The target is a helix-turn-helix DNA binding domain protein, and its sequence is: MVSGVASERWEPDNSIVEVALSTPKSTRRMTDLSGPDRSWLVAGLTLWGMTAQEIADRLSCSLRLVRTIRAEEMTQVCYLAQEREAALTDEVRQLDMAARMLRRERDCALQEVARLRAQLDQVIDAHVTGVLETFPKCGHPKVGYNVYKRAGRSYCRTCRRDWDQANRSAATRASVTA

The binder is a 73-residue minibinder, and it started as: SKFKKEVDFLLKLFESLEKKAKKKGLYSKRDERNYNYFFKNKDSKDFNSIDLLFLAYEVISLYFDVFDDDDDN

Predicted complex (target, then binder):
Amino acid sequence: MVSGVASERWEPDNSIVEVALSTPKSTRRMTDLSGPDRSWLVAGLTLWGMTAQEIADRLSCSLRLVRTIRAEEMTQVCYLAQEREAALTDEVRQLDMAARMLRRERDCALQEVARLRAQLDQVIDAHVTGVLETFPKCGHPKVGYNVYKRAGRSYCRTCRRDWDQANRSAATRASVTA
Amino acid sequence: SKFKKEVDFLLKLFESLEKKAKKKGLYSKRDERNYNYFFKNKDSKDFNSIDLLFLAYEVISLYFDVFDDDDDN
Repeated sequence: MVSGVASERWEPDNSIVEVALSTPKSTRRMTDLSGPDRSWLVAGLTLWGMTAQEIADRLSCSLRLVRTIRAEEMTQVCYLAQEREAALTDEVRQLDMAARMLRRERDCALQEVARLRAQLDQVIDAHVTGVLETFPKCGHPKVGYNVYKRAGRSYCRTCRRDWDQANRSAATRASVTA
Repeated sequence: SKFKKEVDFLLKLFESLEKKAKKKGLYSKRDERNYNYFFKNKDSKDFNSIDLLFLAYEVISLYFDVFDDDDDN
């Protein structure tokens, strides 16, 4: 570690900002931080809404030191970088949410395709075996997926579903307004 | 625009750091290529928020290389 410090470039560490925001008792003191980490941390705490006094209290240092660090050009650059990181992170989150919604819509559509294919297969099977009939009033197929039996009679399940949907929508509206 | 002002600010700071870094022998070919890329592309329609973020990172990294020995905070 020591042999590499002089040749390695500083890199941002957002974990020091996250710890200082979420876990005050685990937050490092200002005196324990390198110059770069001080600028990065002060910029980050400022971005997330902490005042100079709050930062001084959190890092166990003087208000004057915090104000000095906040005024430095490099702290301003650290603030700009973190502000941009936060904006990009939020954009990624929004895209992920949109992608999840699209996947859900795709899955629902695929399920509907599978359902329709299964229904079509029943109609084809009935046609091929010569037993395909239709309900006389509506013309819908009289096949397994569409037959509802009650009291020894066969009814169109499509027509029953449409009736139920119409009546449930009316009942649901009345129930929701209660 | 705010975006353009930020790019100009960072490039000017990069230029200032170049002079100091060269005096200390810390200005690499990579730093030179980075500056040239950002300066050439600063007005391009394709220069976006990711490019700005990387420019900021390069400025920060170069700054602390230059001032690492002089940082008495």

Let us begin with the site. On the target, most of the surface in play is helical: a long stretch running from Glu73 to Leu88, plus Asn14, Gly35, Pro36, Ser39 and Trp40. Loop residues Glu8, Arg9, Trp10, Pro12 and Ser34 complete it. It is a mixed surface, with greasy patches around Val77, Leu80 and Ala81, aromatic rings at Trp10 and Trp40, and charges at Arg9, Glu83, Arg84 and Glu85.

The starting binder met it mainly with helices 1 and 3. From helix 1, Phe9 and Leu10 lay against Val77, while Lys2 and Glu6 formed salt bridges with Glu83 and Arg84. From helix 3, Leu53 and Tyr57 reached Ala81 and Glu85, Ile60 and Phe64 covered the area around Met74, and Asp65 paired with Arg9, as did Asp31 from helix 2.

All the structures here, and every effect on binding I describe, were computed by a prediction model; none was measured in a laboratory. Each step was compared with the best design so far, which I will call the baseline.

## Step 1: Ser61 and Phe64

Two helix 3 replacements came together: Ser61 to Gly and Phe64 to Gly. The predicted effect was positive, and the pair became the new baseline. That may surprise you, because contacts were lost. Phe64 had covered the target's Gly35, Pro36 and Met74, and Ser61 had rested on Arg9; both glycines made only faint contacts. Elsewhere, though, the binder's Leu13 gained contact with Glu73, Leu52 with Leu80, and Ala56 with Ala81. Perhaps removing bulk let the rest of the binder settle closer, but the two replacements cannot be separated.

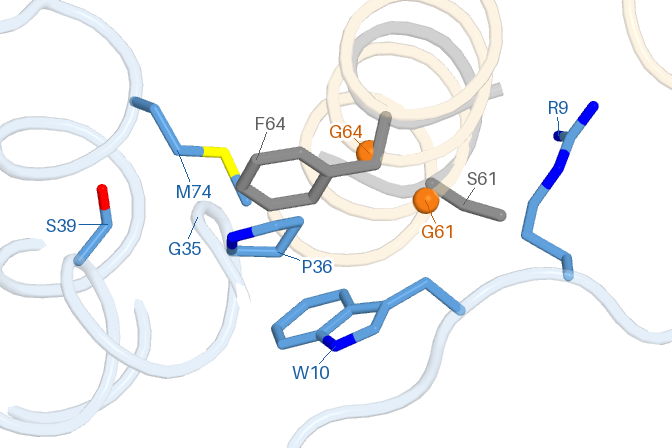
Close-up of Ser61 to Gly and Phe64 to Gly near the target's Arg9, Trp10, Gly35, Pro36, Ser39 and Met74, with old side chains gray, new ones orange and target residues blue. Here and below, any dashes link polar atoms that lie close in one sampled model; the text counts only contacts that most of the models share.

## Step 2: Glu58

Still on helix 3, the replacement was Glu58 to Thr. It was expected to leave affinity about where it was, and the baseline stayed. Glu58 had made only slight contact with the target's Arg9, and Thr58 made no steady contact at all. Opposite charges attract, but this pair was probably too loosely engaged to matter much.

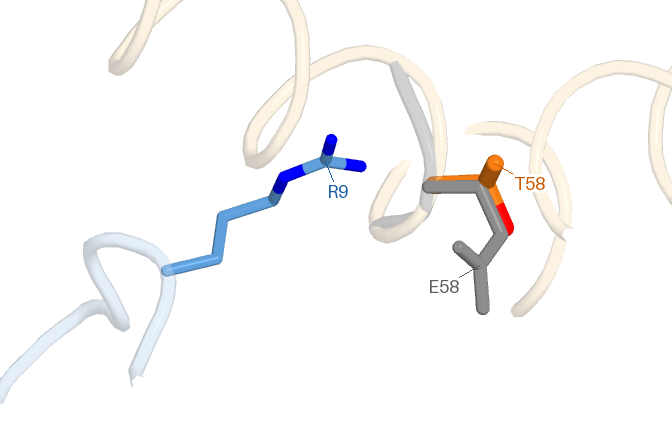
Close-up of Glu58 to Thr, with the target's Arg9.

## Step 3: Leu53 and Tyr57

Next came a helix 3 pair, Leu53 to Ala and Tyr57 to Leu. This design badly underperformed the baseline in silico and was not carried forward. Leu53 had packed against the target's Ala81, Arg84, Glu85 and Leu88; Ala53 kept only a weak touch on Arg84. Tyr57 had packed on Trp40 and hydrogen-bonded to Glu85, whereas Leu57 merely grazed Pro12 and Ala81. Leucine has no hydroxyl with which to replace that hydrogen bond, and alanine is much smaller than leucine, so both changes plausibly contributed. How much each cost is unknown.

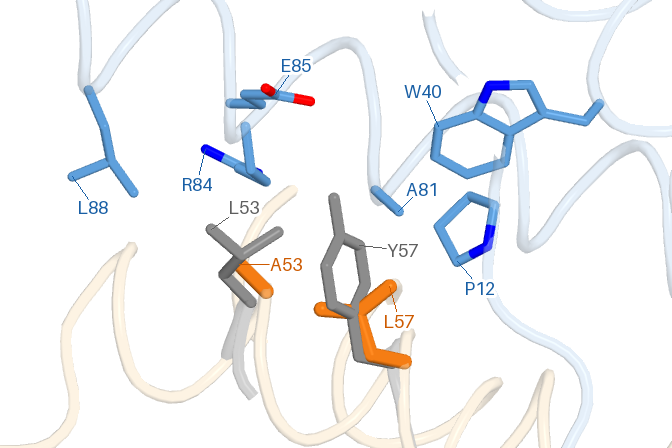
Close-up of Leu53 to Ala and Tyr57 to Leu, with the target's Pro12, Trp40, Ala81, Arg84, Glu85 and Leu88.

## Step 4: Phe9

Moving to helix 1, Phe9 was changed to Ile. The predicted effect was negative, so the baseline held. Phe9 had packed on the target's Val77, and Ile9 found no steady partner. Contacts from Leu10, Leu13 and Leu52 also faded, although Phe67 gained some on Gly35 and Pro36. Isoleucine is smaller and lacks the flat aromatic ring, which may be why it failed to fill the same space.

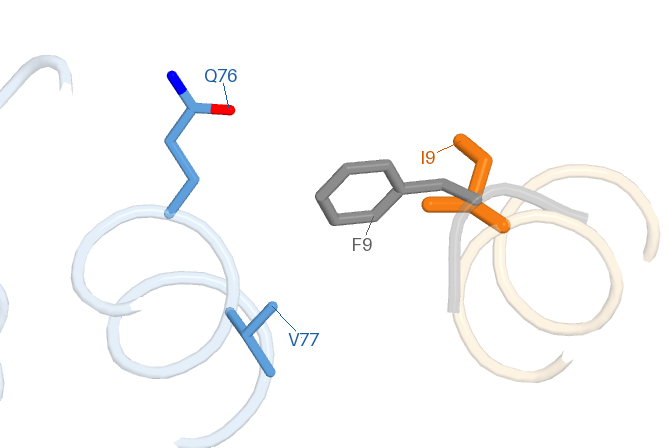
Close-up of Phe9 to Ile, with the target's Gln76 and Val77.

## Step 5: Ala56

The replacement here was Ala56 to Ser, in helix 3. In silico it neither outperformed nor underperformed the baseline, which was kept. Both side chains packed on the target's Ala81. Serine is only slightly larger than alanine, so its added hydroxyl seems to have been tolerated without earning a new contact.

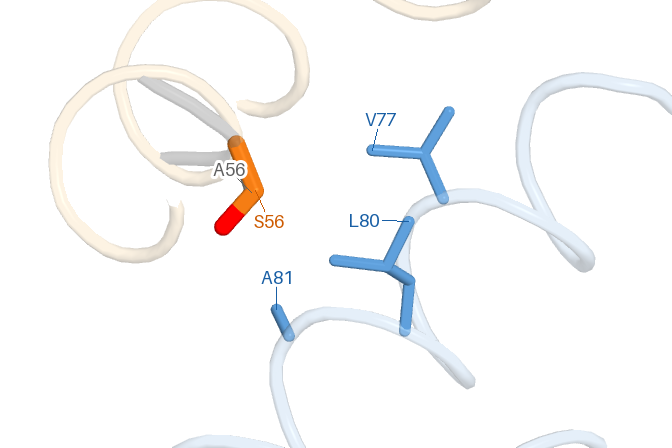
Close-up of Ala56 to Ser, with the target's Val77, Leu80 and Ala81.

## Step 6: Ile60

Further along helix 3, Ile60 became Ala. This replacement was expected to enhance affinity, and it joined the baseline. Ile60 had packed on the target's Trp10, Met74, Val77 and Cys78, while Ala60 touched the first three only lightly. The one recorded gain was elsewhere, where Tyr57 now packed on Glu85. The contacts do not really account for the improvement.

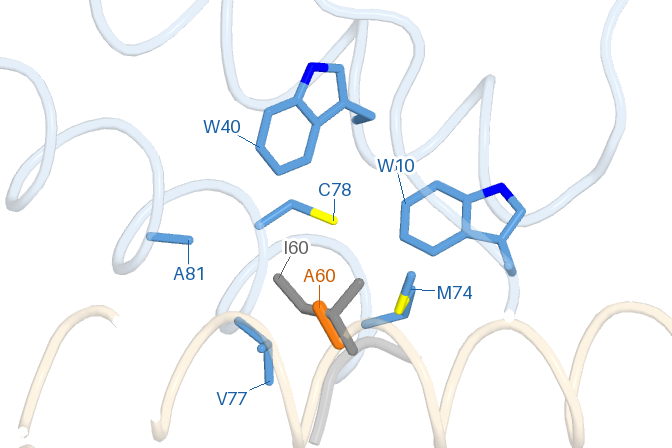
Close-up of Ile60 to Ala, with the target's Trp10, Trp40, Met74, Val77, Cys78 and Ala81.

## Step 7: Leu13 and Phe67

One replacement on each main helix: Leu13 to Ile in helix 1, and Phe67 to Met in helix 3. Together they outperformed the baseline in silico and were carried forward. Leu13 had made light contact with the target's Glu73 and Val77; Ile13 packed on both. Phe67 had only brushed Pro36, while Met67 packed on Gly35, Pro36 and Met74. Phe9 and Tyr57 gained contacts too. Methionine's flexible, greasy chain may suit that patch, though the shared result cannot be credited to either replacement alone.

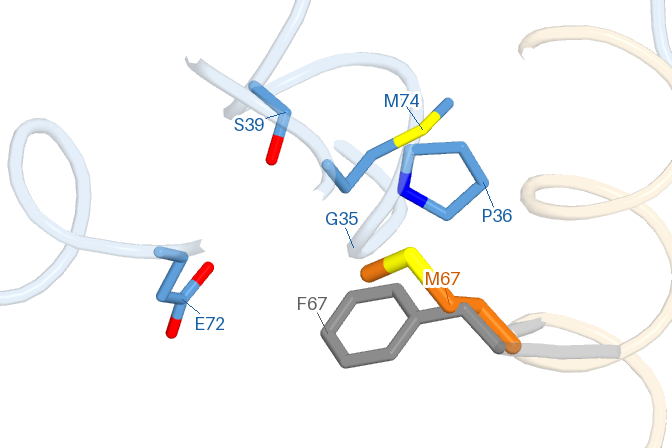
Close-up of Phe67 to Met, with the target's Gly35, Pro36, Ser39, Glu72 and Met74.

## Step 8: Leu52 and Asp68

In helix 3, Leu52 was replaced by Phe and Asp68 by Asn. Predicted affinity hardly moved, and the baseline stayed. Phe52 packed on the target's Leu80 and Arg84 just as Leu52 had, and residue 68 stayed against Pro36 in either form. Proline carries no charge, so losing the acid there may have cost little. More puzzling, the salt bridges from Lys2 and Glu6 disappeared from the model without a visible penalty.

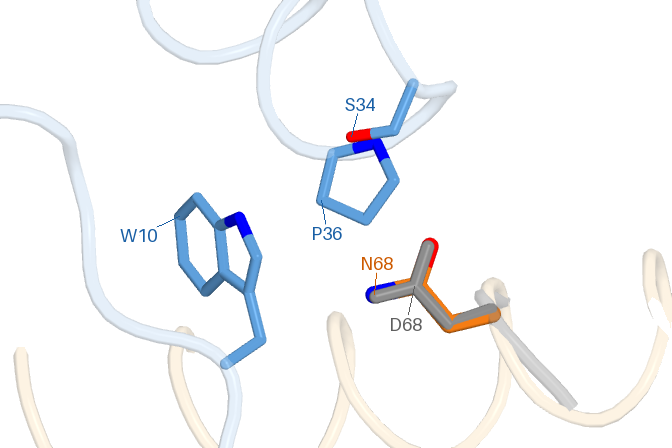
Close-up of Asp68 to Asn, with the target's Trp10, Ser34 and Pro36.

## Step 9: Asp51

The replacement was Asp51 to Thr, in helix 3. No meaningful difference from the baseline was predicted, and nothing was carried forward. Neither side chain had a steady contact with the target, which probably explains the flat result.

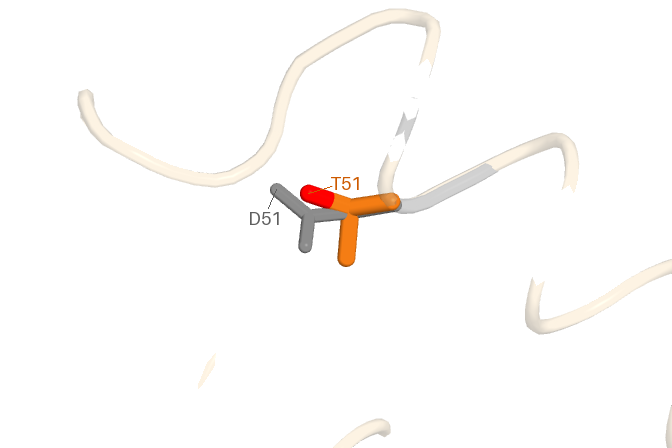
Close-up of Asp51 to Thr, with no target residue near enough to be drawn.

## Step 10: Asp72

Near the end of helix 3, Asp72 was changed to Asn. Again the predicted effect was neutral, and the baseline stood. Residue 72 had no steady target contact before or after. Phe9 lost its contact with Leu80, and Ile13 its contact with Val77, but neither loss showed in the outcome.

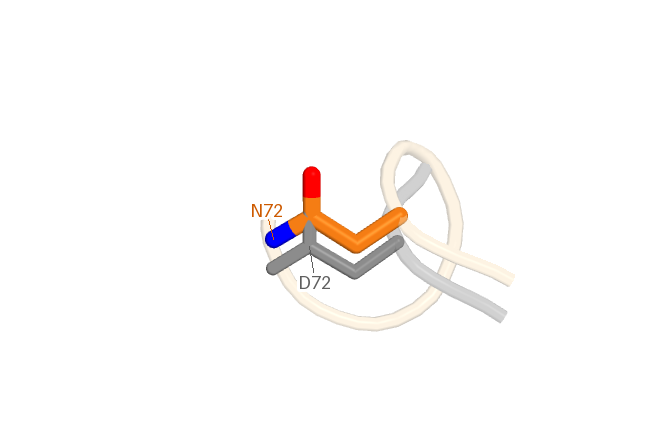
Close-up of Asp72 to Asn, with no target residue near enough to be drawn.

## Step 11: Leu26 and Arg30

This step joined a loop replacement, Leu26 to Glu, with one in helix 2, Arg30 to Val. The pair performed about as well as the baseline in silico and did not displace it. Residue 26 hydrogen-bonded to the target's Arg9 through its own backbone, so that bond survived the new side chain. Arg30 had sat near Arg9, like charge facing like charge, and Val30 made no steady contact. Relieving that repulsion might have been expected to help, but contacts from Ile13, Leu53 and Leu62 were lost at the same time.

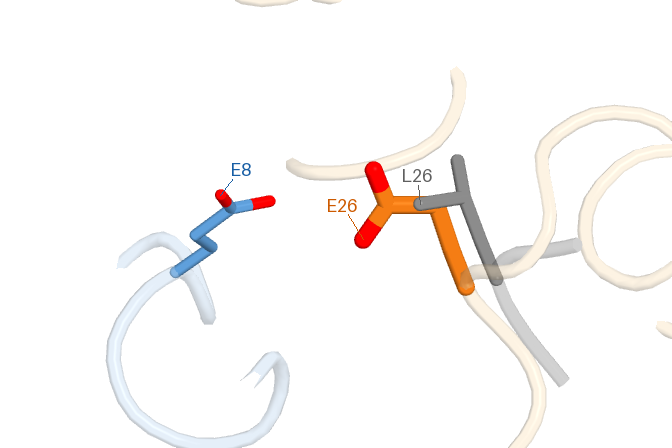
Close-up of Leu26 to Glu, with the target's Glu8.

## Step 12: Ala60 and Leu62

Back on helix 3, Ala60 was replaced by Arg and Leu62 by Ile. The expected affinity was essentially unchanged, as was the baseline. Arg60 packed on the target's Trp10, Pro12 and Trp40, far more contact than Ala60 had made. Ile62, however, only skimmed Arg9, where Leu62 had packed. Asp71 gained a hydrogen bond from its side chain to the backbone of Gly35, while Phe9 and Ile13 lost contacts. Gains and losses may have offset each other.

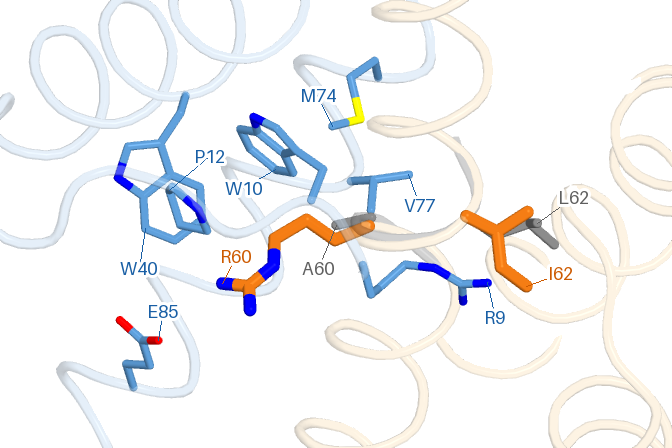
Close-up of Ala60 to Arg and Leu62 to Ile, with the target's Arg9, Trp10, Pro12, Trp40, Met74, Val77 and Glu85.

## Step 13: Ala60 and Leu62 again

The same two positions now took Ala60 to Val and Leu62 to Tyr. Here too the prediction was a near tie, and the baseline remained. Val60 packed on the target's Trp10, Pro12, Trp40, Val77 and Cys78, but Tyr62 had only a faint contact with Arg9. Phe9, Leu10 and the Leu26 backbone each lost a contact. Extra greasy surface at position 60 brought no net predicted benefit in this pairing.

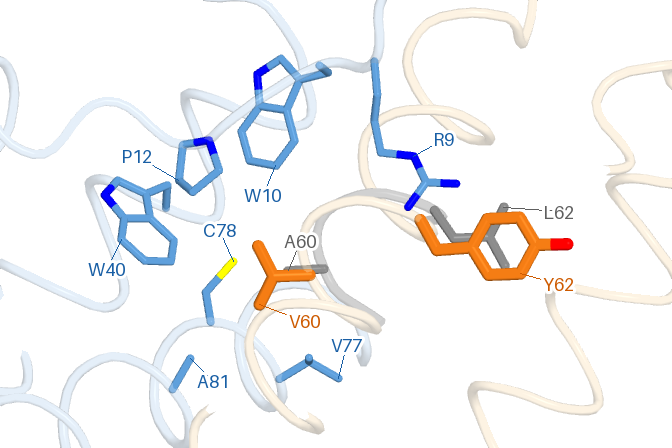
Close-up of Ala60 to Val and Leu62 to Tyr, with the target's Arg9, Trp10, Pro12, Trp40, Val77, Cys78 and Ala81.

## Step 14: Phe9 again

In helix 1, Phe9 was changed to Trp. It was expected neither to enhance nor to reduce affinity noticeably, so Phe9 stayed. Trp9 kept the contacts with the target's Gln76 and Leu80 and added Val77. Meanwhile, the salt bridge from Lys2 to Glu83 and Ile13's contact with Val77 were lost. Another large aromatic side chain seems able to do phenylalanine's job here.

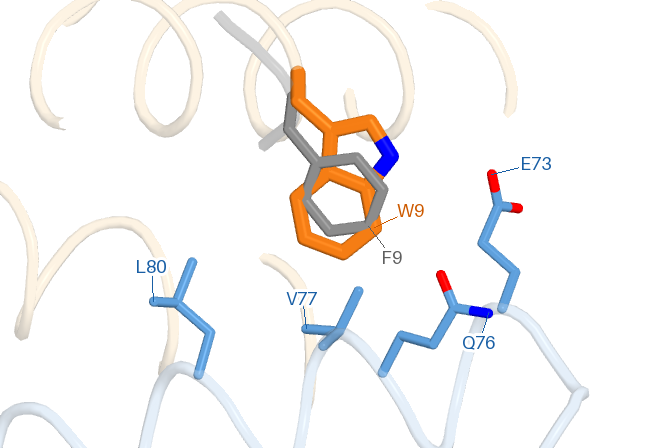
Close-up of Phe9 to Trp, with the target's Glu73, Gln76, Val77 and Leu80.

## Step 15: Lys2 and Glu58

Two like-for-like charge swaps followed: Lys2 to Arg in helix 1 and Glu58 to Asp in helix 3. The predicted effect was neutral, with no change of baseline. Arg2 kept the salt bridge with the target's Glu83, though it also came near Arg84, another positive charge. Residue 58 had no steady contact in either form. With both charges preserved, a flat result is reasonable.

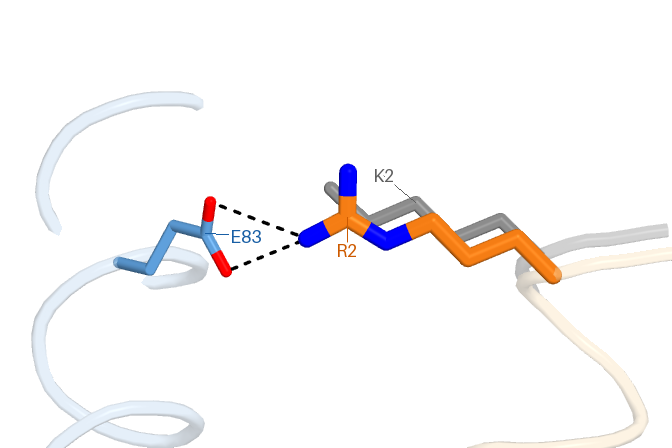
Close-up of Lys2 to Arg, with the target's Glu83.

## Step 16: Gly64

The replacement was Gly64 to Ala, in helix 3. It matched the baseline in silico without surpassing it, so glycine was retained. Ala64 packed on the target's Trp10 and Pro36, where Gly64 had made only light contact, but Ile13 and Tyr57 each lost a contact. A small side chain appears to be acceptable here.

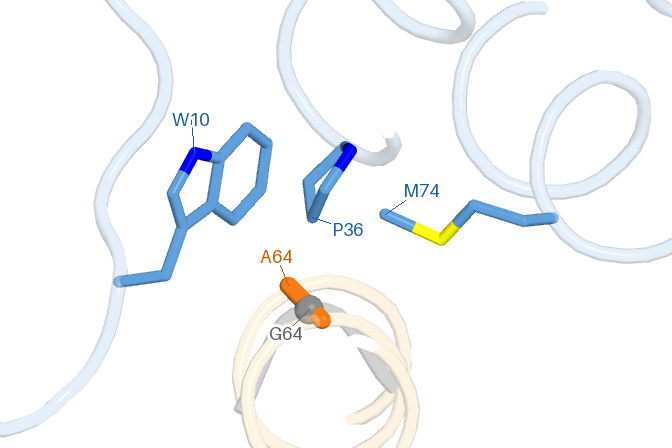
Close-up of Gly64 to Ala, with the target's Trp10, Pro36 and Met74.

## The best design

The best design overall was the baseline set at step 7, carrying Leu13 to Ile, Ile60 to Ala, Ser61 to Gly, Phe64 to Gly and Phe67 to Met. It was predicted to bind far better than the starting binder: SKFKKEVDFLLKIFESLEKKAKKKGLYSKRDERNYNYFFKNKDSKDFNSIDLLFLAYEVAGLYGDVMDDDDDN

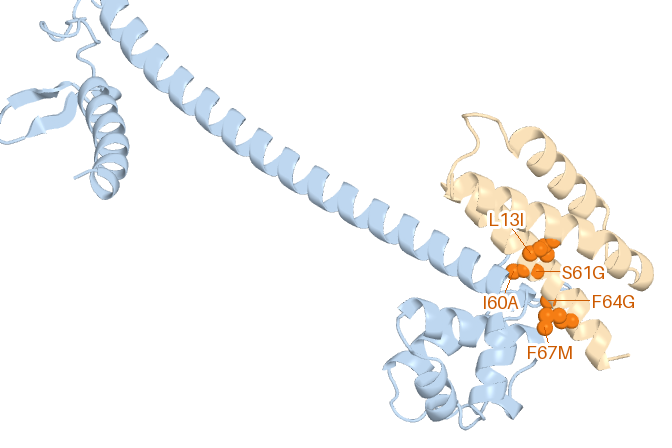
The whole final complex, with the target in pale blue, the binder in pale orange, and the side chains that differ from the start shown as orange spheres.

## What this target wants from a binder

The predictions favor a two-helix grip. On helix 1, position 9 wants a large aromatic side chain: Phe and Trp scored alike, while Ile was worse. Position 2 suits a positive charge facing the target's Glu83, and Lys or Arg served.

On helix 3, Leu53 and Tyr57 look like the center of the interface, offering greasy bulk along Ala81 and Leu88 and a hydrogen bond to Glu85. Avoid trimming them together; their separate worth was not tested. Position 64 favors something small, Gly or Ala, although the evidence against Phe came with a change at 61. Met at 67 looks good beside Gly35, Pro36 and Met74, with the doubt that it arrived alongside Ile13.

Position 60 is a caution against counting contacts. Ala beat Ile, yet Arg and Val later tied with Ala, each alongside a change at 62, so no simple size rule holds. Asp31 and Asp65 pair with the target's Arg9 and are sensible to keep, though neither was varied. Positions 51, 58 and 72 had little or no contact, and changes there are expected to matter little for binding.